The target is a bacterial protein containing a HEAT repeat domain, a fold built from stacked pairs of helices.

Target sequence: MGIREKRRIGKLLESSDIESVIKELYHLPPSRVINPLIGALCSNDEIVRWHAVTALGQIVASLADRDMEGARVVMRRFMWSLNDESGGIGWGAPESMGEIMACHSGLAQEYGHILVAFMREEGFFLELELLQRGLMWGLGRLAQVRPSLLKEKNAVTYLLPYLASSDGGVRGLAAWALGLLHAQEAIPALEQLLSDPGQVRHYLNRTIVDETVGSLAEKALANIKKHHSIKGHD

The starting binder is an 83-residue minibinder with two helices: DDDDDDDDNDELEEAVENIFDRIRDFMMRILIALAGLVDLLESNDDDDDDDDLESAKSALSIAMSAQRIAKRLEKEIREEVRQ

Structure prediction before any mutation:
């Protein structure tokens, strides 16, 4: 992939209209788009990094519909990048895997257990807090679309300790994910977080929103309580 | 041995890249399968699976160590070839 295409795609990702950008990217072969998008996960521009995650989700899901093995190669590439022995950090890998699985049910069925394994000491535990923040986001994104999949994999059990993380981003995004999973087990810990002023930059609806850990915990509690009230009627 | 070193080096770099693409594919398939087996055995409430679960966890740990070695070797070989 040439430097000119990498620069062009990086520039396109600055757009506030990422959906139009993705429509343009569909006109290119996935083999020419995926590498520049993965490269954009390392951008100094935060919105470019997140727009790359969104684009990867849609482009890889589209690839999976006609070339499932090609999409599997991308998923395995993300897993490979997350091993800390290489000197590479795997920037944006948990977020991208989460987004891809949100966009494609077959990949979610095949790889959902891997995303959960990144939380487990007996699995592929991610030690770096930056990666843990990305993991919490990826799990929350997957929970928005496929909460039953994550519940079946016991994701709630493994998420609970992250509410006590020293990193505010990890605590707040874990709260967000647990709220989406309607995790009654999280209620006592979420209540302890209500006054937590930790700052969280939360990529939501294609934009970055400034939140506090406390505000995310409050929203999570509301989701949990509302769900269990409604579920009682059904 | 003269001015053709760059062309030979490009072919060697590509061959190394292809070999490690194959190694990565094979090892990741094993890791994915082992993680899936651990997940399945842990979700089973039957206590008779404890020996199988510990064996699967041990196999997963060994495969993860092998992956780390392969990544280190790849980095060293790529650096050697680029010199």
């Amino acid at each position: 992939m040439g430097i000119r295409e990498k620069r062009r795609i990086g520039k396109l990702l600055e757009s506030s209209d990422i959906e139009s950008v993705i429509k343009e990217l569909y006109h290119l072969p996935p083999s020419r788009v995926i590498n520049p998008l993965i490269g954009a996960l390392c951008s100094n521009d935060e919105i470019v990094r997140w727009h790359a995650v969104t684009a990867l989700g849609q482009i890889v899901a589209s690839l999976a519909d006609r070339d499932m093995e090609g999409a599997r190669v991308v998923m395995r590439r993300f897993m490979w990048s997350l091993n800390d022995e290489s000197g590479g950090i795997g920037w944006g890998a948990p977020e991208s895997m989460g987004e891809i699985m949100a966009c494609h049910s077959g990949l979610a069925q095949e790889y959902g257990h891997i995303l959960v394994a990144f939380m487990r000491e007996e699995g592929f535990f991610l030690e770096l807090e930056l990666l843990q923040r990305g993991l919490m986001w990826g799990l929350g994104r997957l929970a928005q679309v496929r909460p039953s999949l994550l519940k079946e994999k016991n994701a709630v059990t493994y998420l609970l300790p992250y509410l006590a993380s020293s990193d505010g981003g990890v605590r707040g995004l874990a709260a967000w994910a647990l709220g989406l999973l309607h995790a009654q087990e999280a209620i006592p810990a979420l209540e302890q977080l209500l006054s937590d002023p930790g700052q969280v930059r939360h990529y939501l609806n294609r934009t970055i929103v400034d939140e506090t850990v406390g505000s995310l915990a409050e929203k999570a509690l509301a989701n949990i309580k509302k769900h269990h009230s409604i579920k009682g009627h059904d | 041995d003269d001015d053709d070193d760059d062309d030979d080096n490009d072919e060697l770099e590509e061959a190394v890249e292809n070999i490690f693409d194959r190694i990565r594919d094979f090892m990741m398939r094993i890791l994915i399968a082992l993680a899936g087996l651990v997940d399945l055995l842990e979700s089973n409430d039957d206590d008779d699976d404890d020996d199988d679960l510990e064996s699967a966890k041990s196999a997963l740990s060994i495969a993860m160590s092998a992956q780390r070695i392969a990544k280190r070797l790849e980095k060293e070989i790529r650096e050697e070839v680029r010199q």

The site spans two stretches of the target, Glu69 to Glu85 and Tyr111 to Phe124, each running from helix into loop. Nothing here is measured in a laboratory: every structure and every outcome is computed. All edits are made in the binder.

## Trial 1: positions 71 and 72

Lys71Asn/Arg72Lys changes two neighbors in the second helix. The starting design has no reliable placement on the target, so their original contacts are unknown. Taken together, the edits appear to disfavor predicted binding and are dropped. The variant is also unplaced, leaving no contacts to explain the result.

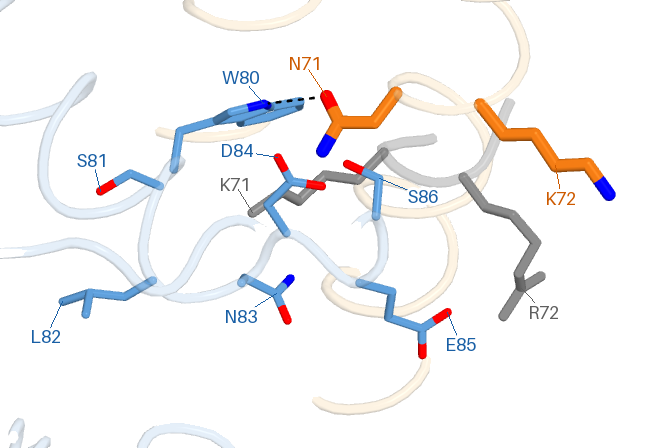
Lys71Asn/Arg72Lys near target Trp80, Asn83 and Glu85, with old side chains gray, new ones orange and target residues blue. Only one of the repeated predictions is pictured each time, with dashes for its possible hydrogen bonds; the text goes by what most predictions agree on, which may be fewer bonds.

## Trial 2: positions 24 and 57

Arg24Tyr/Lys57Tyr replaces one positive residue in each helix, neither with known contacts, with an aromatic one. In this variant, the modelled interaction with the target is weakened. No dependable pose emerges, and the starting design stays.

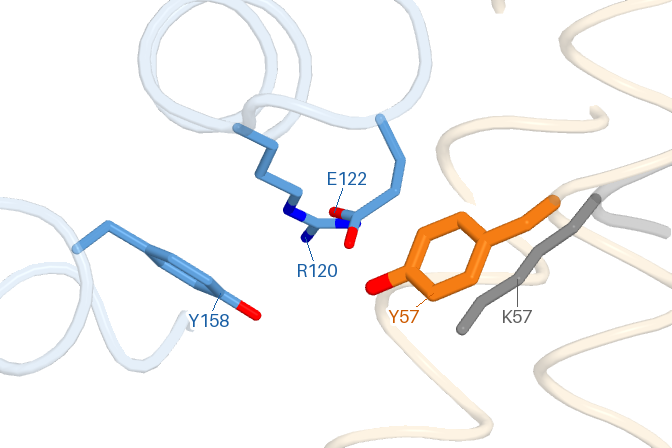
Lys57Tyr near target Arg120, Glu122 and Tyr158.

## Trial 3: positions 42 and 71

Glu42Ala/Lys71Glu removes a charge from the first helix and reverses one in the second, again without known partners. Following these edits, the target is expected to be bound worse than by the starting design. The pose remains uncertain, and the pair is discarded.

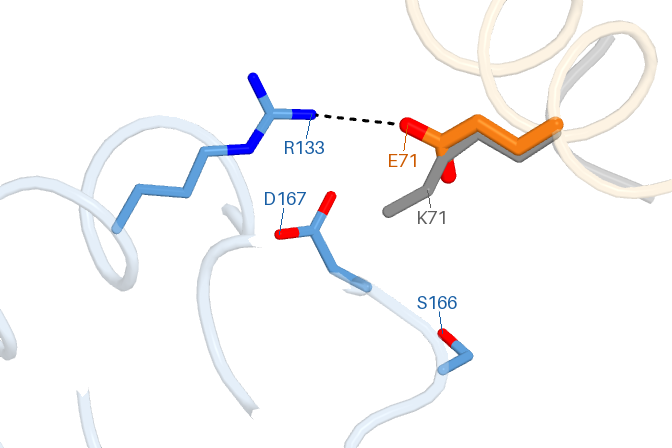
Lys71Glu near target Arg133, Ser166 and Asp167, with the earlier binder superimposed on the variant's pose.

## Trial 4: positions 60 and 74

Leu60Tyr/Glu74Arg enlarges one side chain and reverses another's charge, both in the second helix and without established contacts. The substitutions reduce predicted affinity and are not kept. With neither design reliably placed, the cause is unclear.

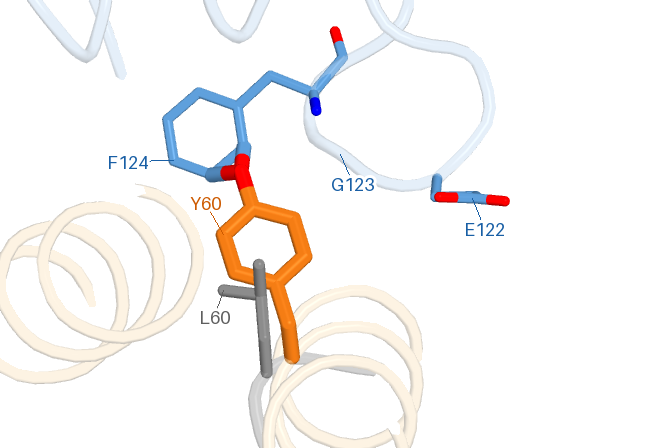
Leu60Tyr near target Glu122, Gly123 and Phe124.

## Trial 5: positions 36 and 68

Gly36Asp/Arg68Lys adds an acid to the first helix and shortens a basic side chain in the second. Neither old residue has known contacts. Taken together, the edits appear to favor predicted binding, and the variant becomes the best design so far.

The binder now has a credible pose. Its Asp36 hydrogen-bonds to target His113, while its Lys68 rests against target Asn83 and Glu85. These polar contacts may fix the binder at both stretches of the site, though their separate contributions are unknown.

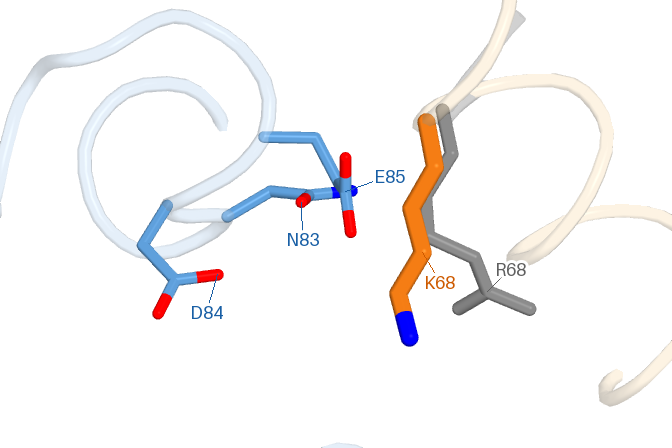
Arg68Lys near target Asn83, Asp84 and Glu85.

## Trial 6: positions 25 and 31

Asp25Phe/Leu31Asn alters the first helix. Binder Asp25 forms a salt bridge with target Arg76, near target Glu69, and binder Leu31 lies against target Phe124. In this variant, the modelled interaction is greatly weakened, so it is rejected.

The pose becomes uncertain. Phenylalanine cannot form the salt bridge, and polar asparagine is a poor partner for an aromatic face; either could be responsible.

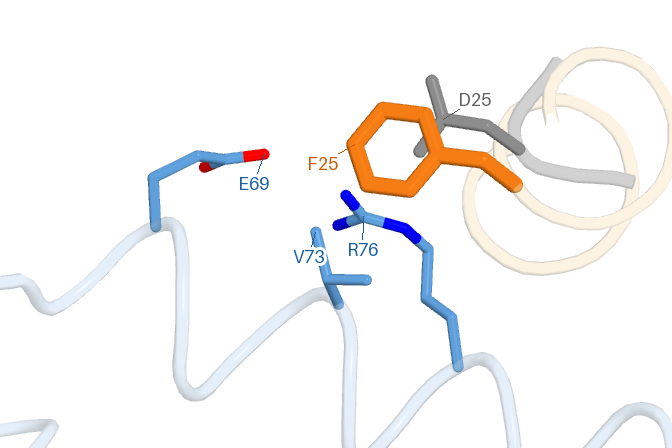
Asp25Phe near target Glu69, Val73 and Arg76, with the variant superimposed on the earlier pose.

## Trial 7: positions 57 and 68

Lys57Trp/Lys68Gln removes two positive charges. Binder Lys57 pairs with target Glu122 but sits close to the positive target Arg120; binder Lys68 touches target Asn83 and Glu85. The target is expected to be bound about as well as by the best design so far, which stays.

The tryptophan lies against target Arg120 and Glu122, and the glutamine hydrogen-bonds to target Asn83. These contacts, with less repulsion, plausibly offset the lost salt bridge.

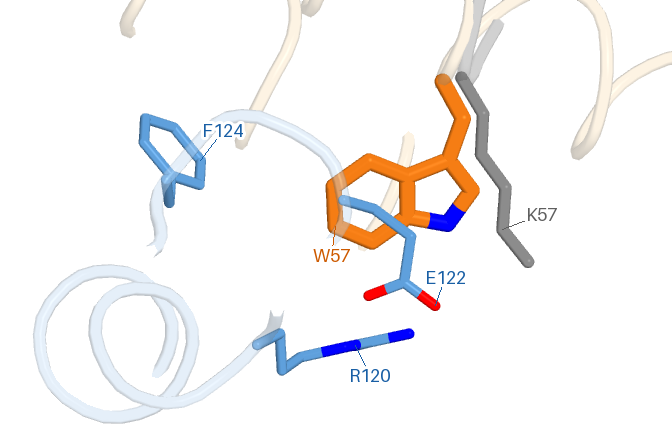
Lys57Trp near target Arg120, Glu122 and Phe124.

## Trial 8: positions 24 and 31

Arg24Ile/Leu31Tyr changes the binder residues that touch target Trp80 and Phe124, respectively. The substitutions reduce predicted affinity and are dropped.

The variant has no trustworthy pose. Isoleucine may lack the reach and charge that suit a tryptophan ring, or tyrosine may be too bulky for the leucine's place.

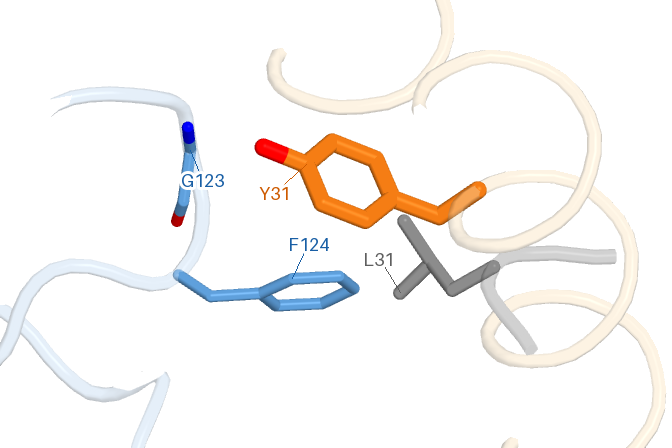
Leu31Tyr near target Gly123 and Phe124.

## Trial 9: positions 39 and 72

Asp39Thr/Arg72His edits both helices. Binder Asp39 touches target His113 and forms a salt bridge with target Lys153, while binder Arg72 forms one with target Glu85. Together, the edits appear to strongly disfavor predicted binding and are rejected.

The placement is lost. Threonine is neutral and histidine mostly so, suggesting that this design depends on at least one of the two charge pairs.

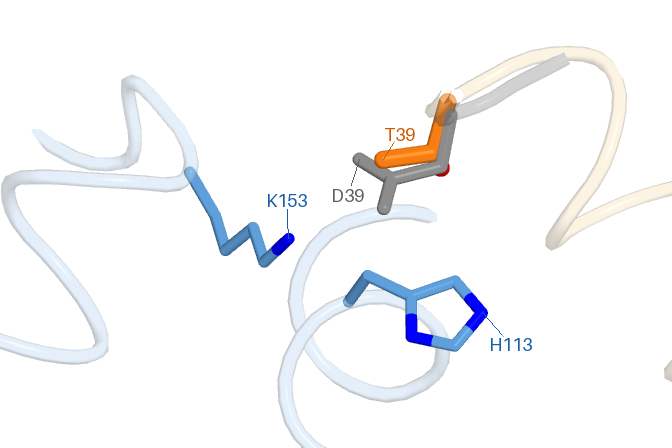
Asp39Thr near target His113 and Lys153, with the variant superimposed on the earlier pose.

## Trial 10: positions 24 and 57

Arg24Lys/Lys57Arg exchanges the basic residues that meet target Trp80 and Glu122. In this variant, the modelled interaction is strengthened, and both edits are carried forward.

Binder Lys24 still touches target Trp80, and binder Arg57 keeps the salt bridge to target Glu122, still near target Arg120. The unchanged contacts do not explain the gain.

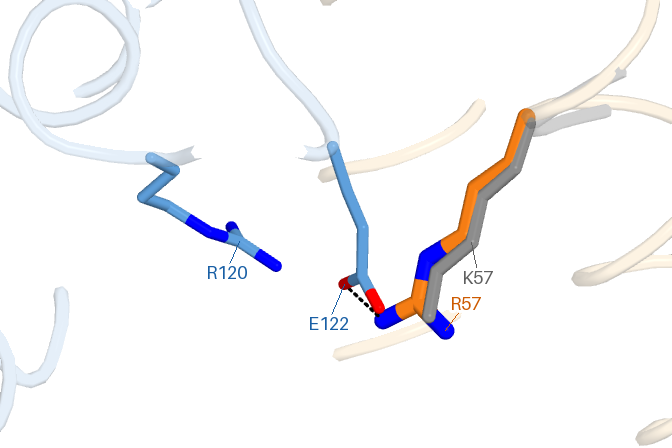
Lys57Arg near target Arg120 and Glu122.

## Trial 11: positions 29 and 38

Arg29Lys/Val38Ile makes two conservative changes in the first helix. Binder Arg29 pairs with target Glu69 while lying against the like-charged target Arg76; binder Val38 has no lasting target contact. The target is expected to be bound better than before, and both edits are kept.

The lysine loses the salt bridge and stays beside target Arg76, and the isoleucine makes no regular contact. Elsewhere, binder Ile32 and Leu60 now reach target Ile114 and Gly123, respectively, so closer packing may account for the gain.

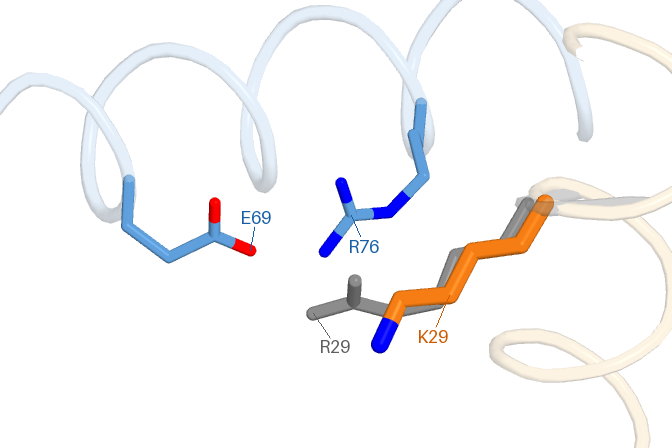
Arg29Lys near target Glu69 and Arg76.

## Trial 12: positions 3 and 39

Asp3Gly/Asp39Leu removes two acids. Binder Asp3 has no stable target contact, whereas binder Asp39 meets target His113 and Lys153. The substitutions sharply reduce predicted affinity and are discarded.

No reliable pose remains. Leucine cannot pair with target Lys153, a likely cost in this design, though glycine could also loosen the start of the helix.

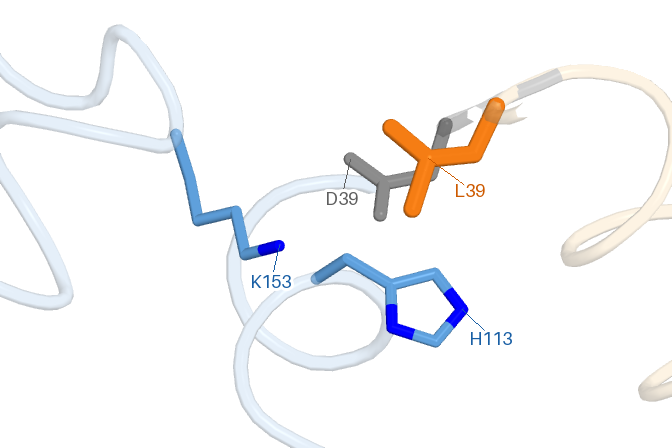
Asp39Leu near target His113 and Lys153.

## Trial 13: positions 10 and 39

Asp10Glu/Asp39Leu combines the same leucine with a mild change at binder Asp10, which has no persistent target contact. Together, the edits appear to strongly disfavor predicted binding and are dropped.

The pose is again lost. The shared edit, and with it the missing salt bridge to target Lys153, is the likeliest cause.

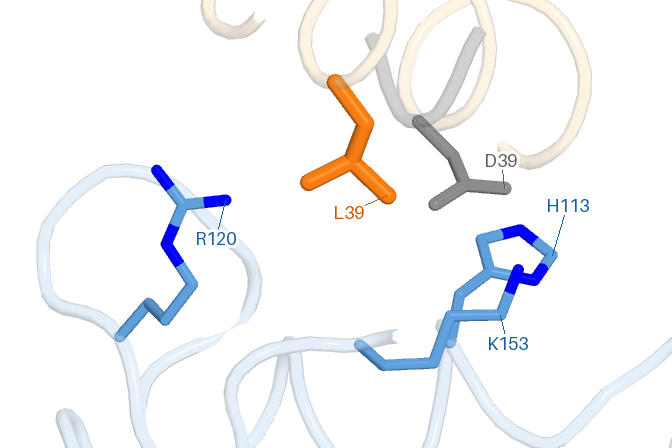
Asp39Leu near target His113, Arg120 and Lys153.

## Trial 14: positions 40 and 62

Leu40Ala/Ile62Glu replaces one hydrophobic residue in each helix, neither in regular contact with the target. In this variant, the modelled interaction is preserved, and the best design so far stays. The new residues also make no lasting contact, which probably explains the tolerance.

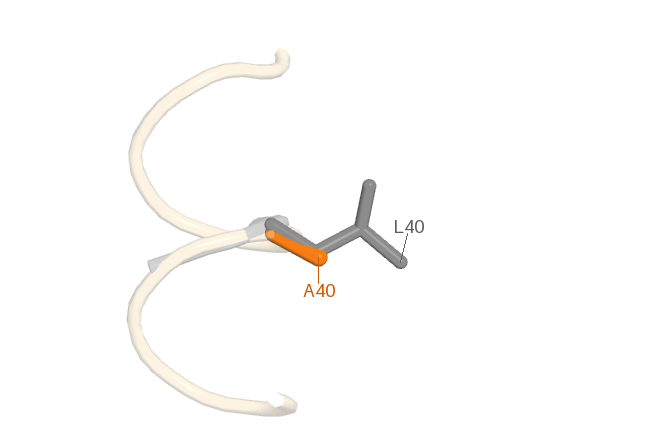
Leu40Ala, with no target residue near enough to draw.

## Trial 15: positions 24 and 25

Lys24Gly/Asp25Asn changes the binder lysine that lies on target Trp80 and the aspartate paired with target Arg76. The target is expected to be bound worse than by the best design so far, so neither edit is kept.

Glycine only grazes the tryptophan, and asparagine offers the arginine a neutral hydrogen bond in place of a salt bridge. Either loss could outweigh the contact that binder Lys68 gains with target Glu85.

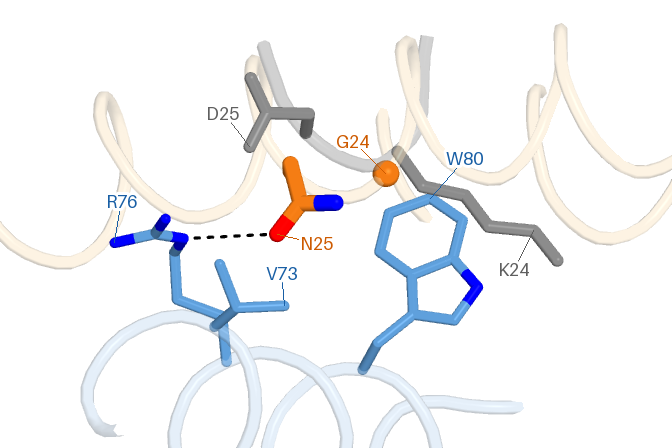
Lys24Gly/Asp25Asn near target Val73, Arg76 and Trp80.

## Trial 16: positions 35 and 39

Ala35Tyr/Asp39Leu changes residues one helical turn apart. Binder Ala35 touches target Ile114 and Phe124, and binder Asp39 meets target His113 and Lys153. The substitutions enhance predicted affinity and are carried forward.

The tyrosine spreads across target His113, Ala117, Gly123 and Phe124 and hydrogen-bonds to target Arg120. The leucine touches target His113 but loses the salt bridge. Elsewhere, binder Gln67 gains a hydrogen bond to the backbone of target Trp80, while binder Arg57 no longer packs against target Glu122.

Since Asp39Leu appears in two much poorer variants, the tyrosine probably supplies the gain, filling space that alanine leaves empty and making the salt bridge dispensable. It is never tested alone, however.

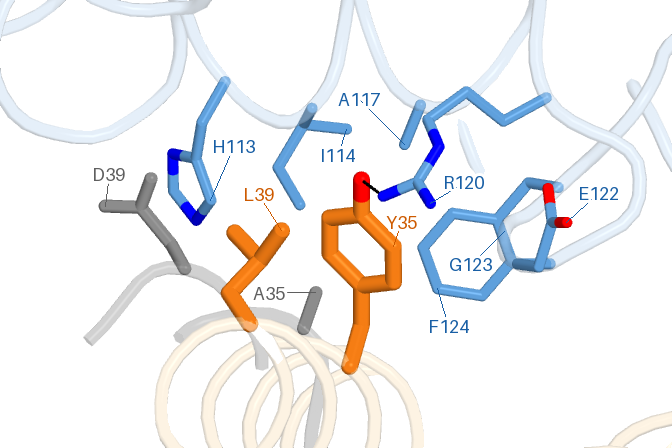
Ala35Tyr/Asp39Leu near target His113, Ala117, Arg120, Gly123 and Phe124.

## Trial 17: positions 17 and 44

Glu17Asp/Asn44Ala changes a first-helix residue and a loop residue, both without consistent target contacts. Together, the edits appear to be neutral for predicted binding and are not adopted. Their replacements likewise stay out of the interface.

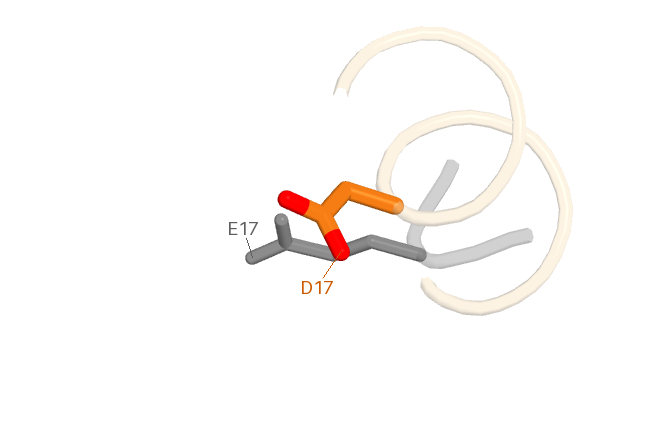
Glu17Asp, with no target residue near enough to draw.

## What the target favors

The best design overall comes from trial 16 and carries Arg24Lys/Arg29Lys/Ala35Tyr/Gly36Asp/Val38Ile/Asp39Leu/Lys57Arg/Arg68Lys. Its predicted binding is far better than the starting design's, and its interface is modelled with confidence.

Final sequence: DDDDDDDDNDELEEAVENIFDRIKDFMMKILIALYDLILLLESNDDDDDDDDLESARSALSIAMSAQKIAKRLEKEIREEVRQ

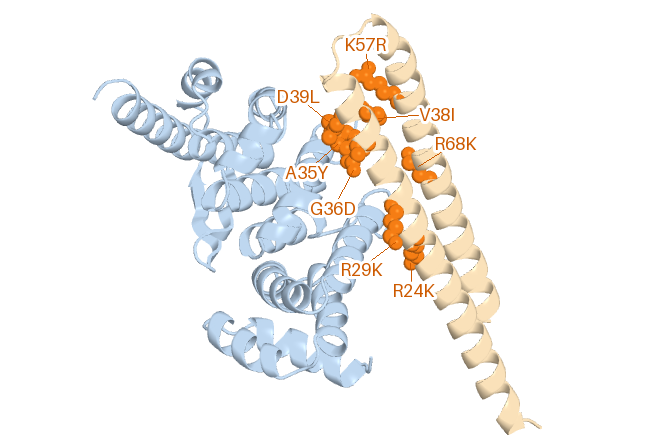
The final complex, with the target pale blue, the binder pale orange and the changed side chains as orange spheres.

The predictions favor a hydrophobic center gathered around two target aromatics. Target Trp80 is covered by binder Met27, Met28 and Ala70 and the long side chains of Lys24, Gln67 and Lys71. Target Phe124 is met by binder Leu31, Leu60, Met64 and Tyr35, whose large ring and hydroxyl also suit the surface from target His113 to Arg120. Binder Ile32 reaches target Met79 and Ile114.

Around this center, the predictions favor matched polar partners: binder Asp25 for target Arg76, binder Asp36 for target His113, and binder Glu42 for target Arg120. Binder Gln67 and Lys71 hydrogen-bond to target Asn83, and binder Lys68 pairs with target Glu85, although glutamine at 68 is tolerated alongside tryptophan at 57.

Because the edits come in pairs, the cautions are inferences. The predictions argue against glycine or isoleucine at binder position 24, loss of the acid at 25, and polar or bulkier replacements for binder Leu31. They also disfavor removing the acid at 39 unless tyrosine at 35 is there to compensate.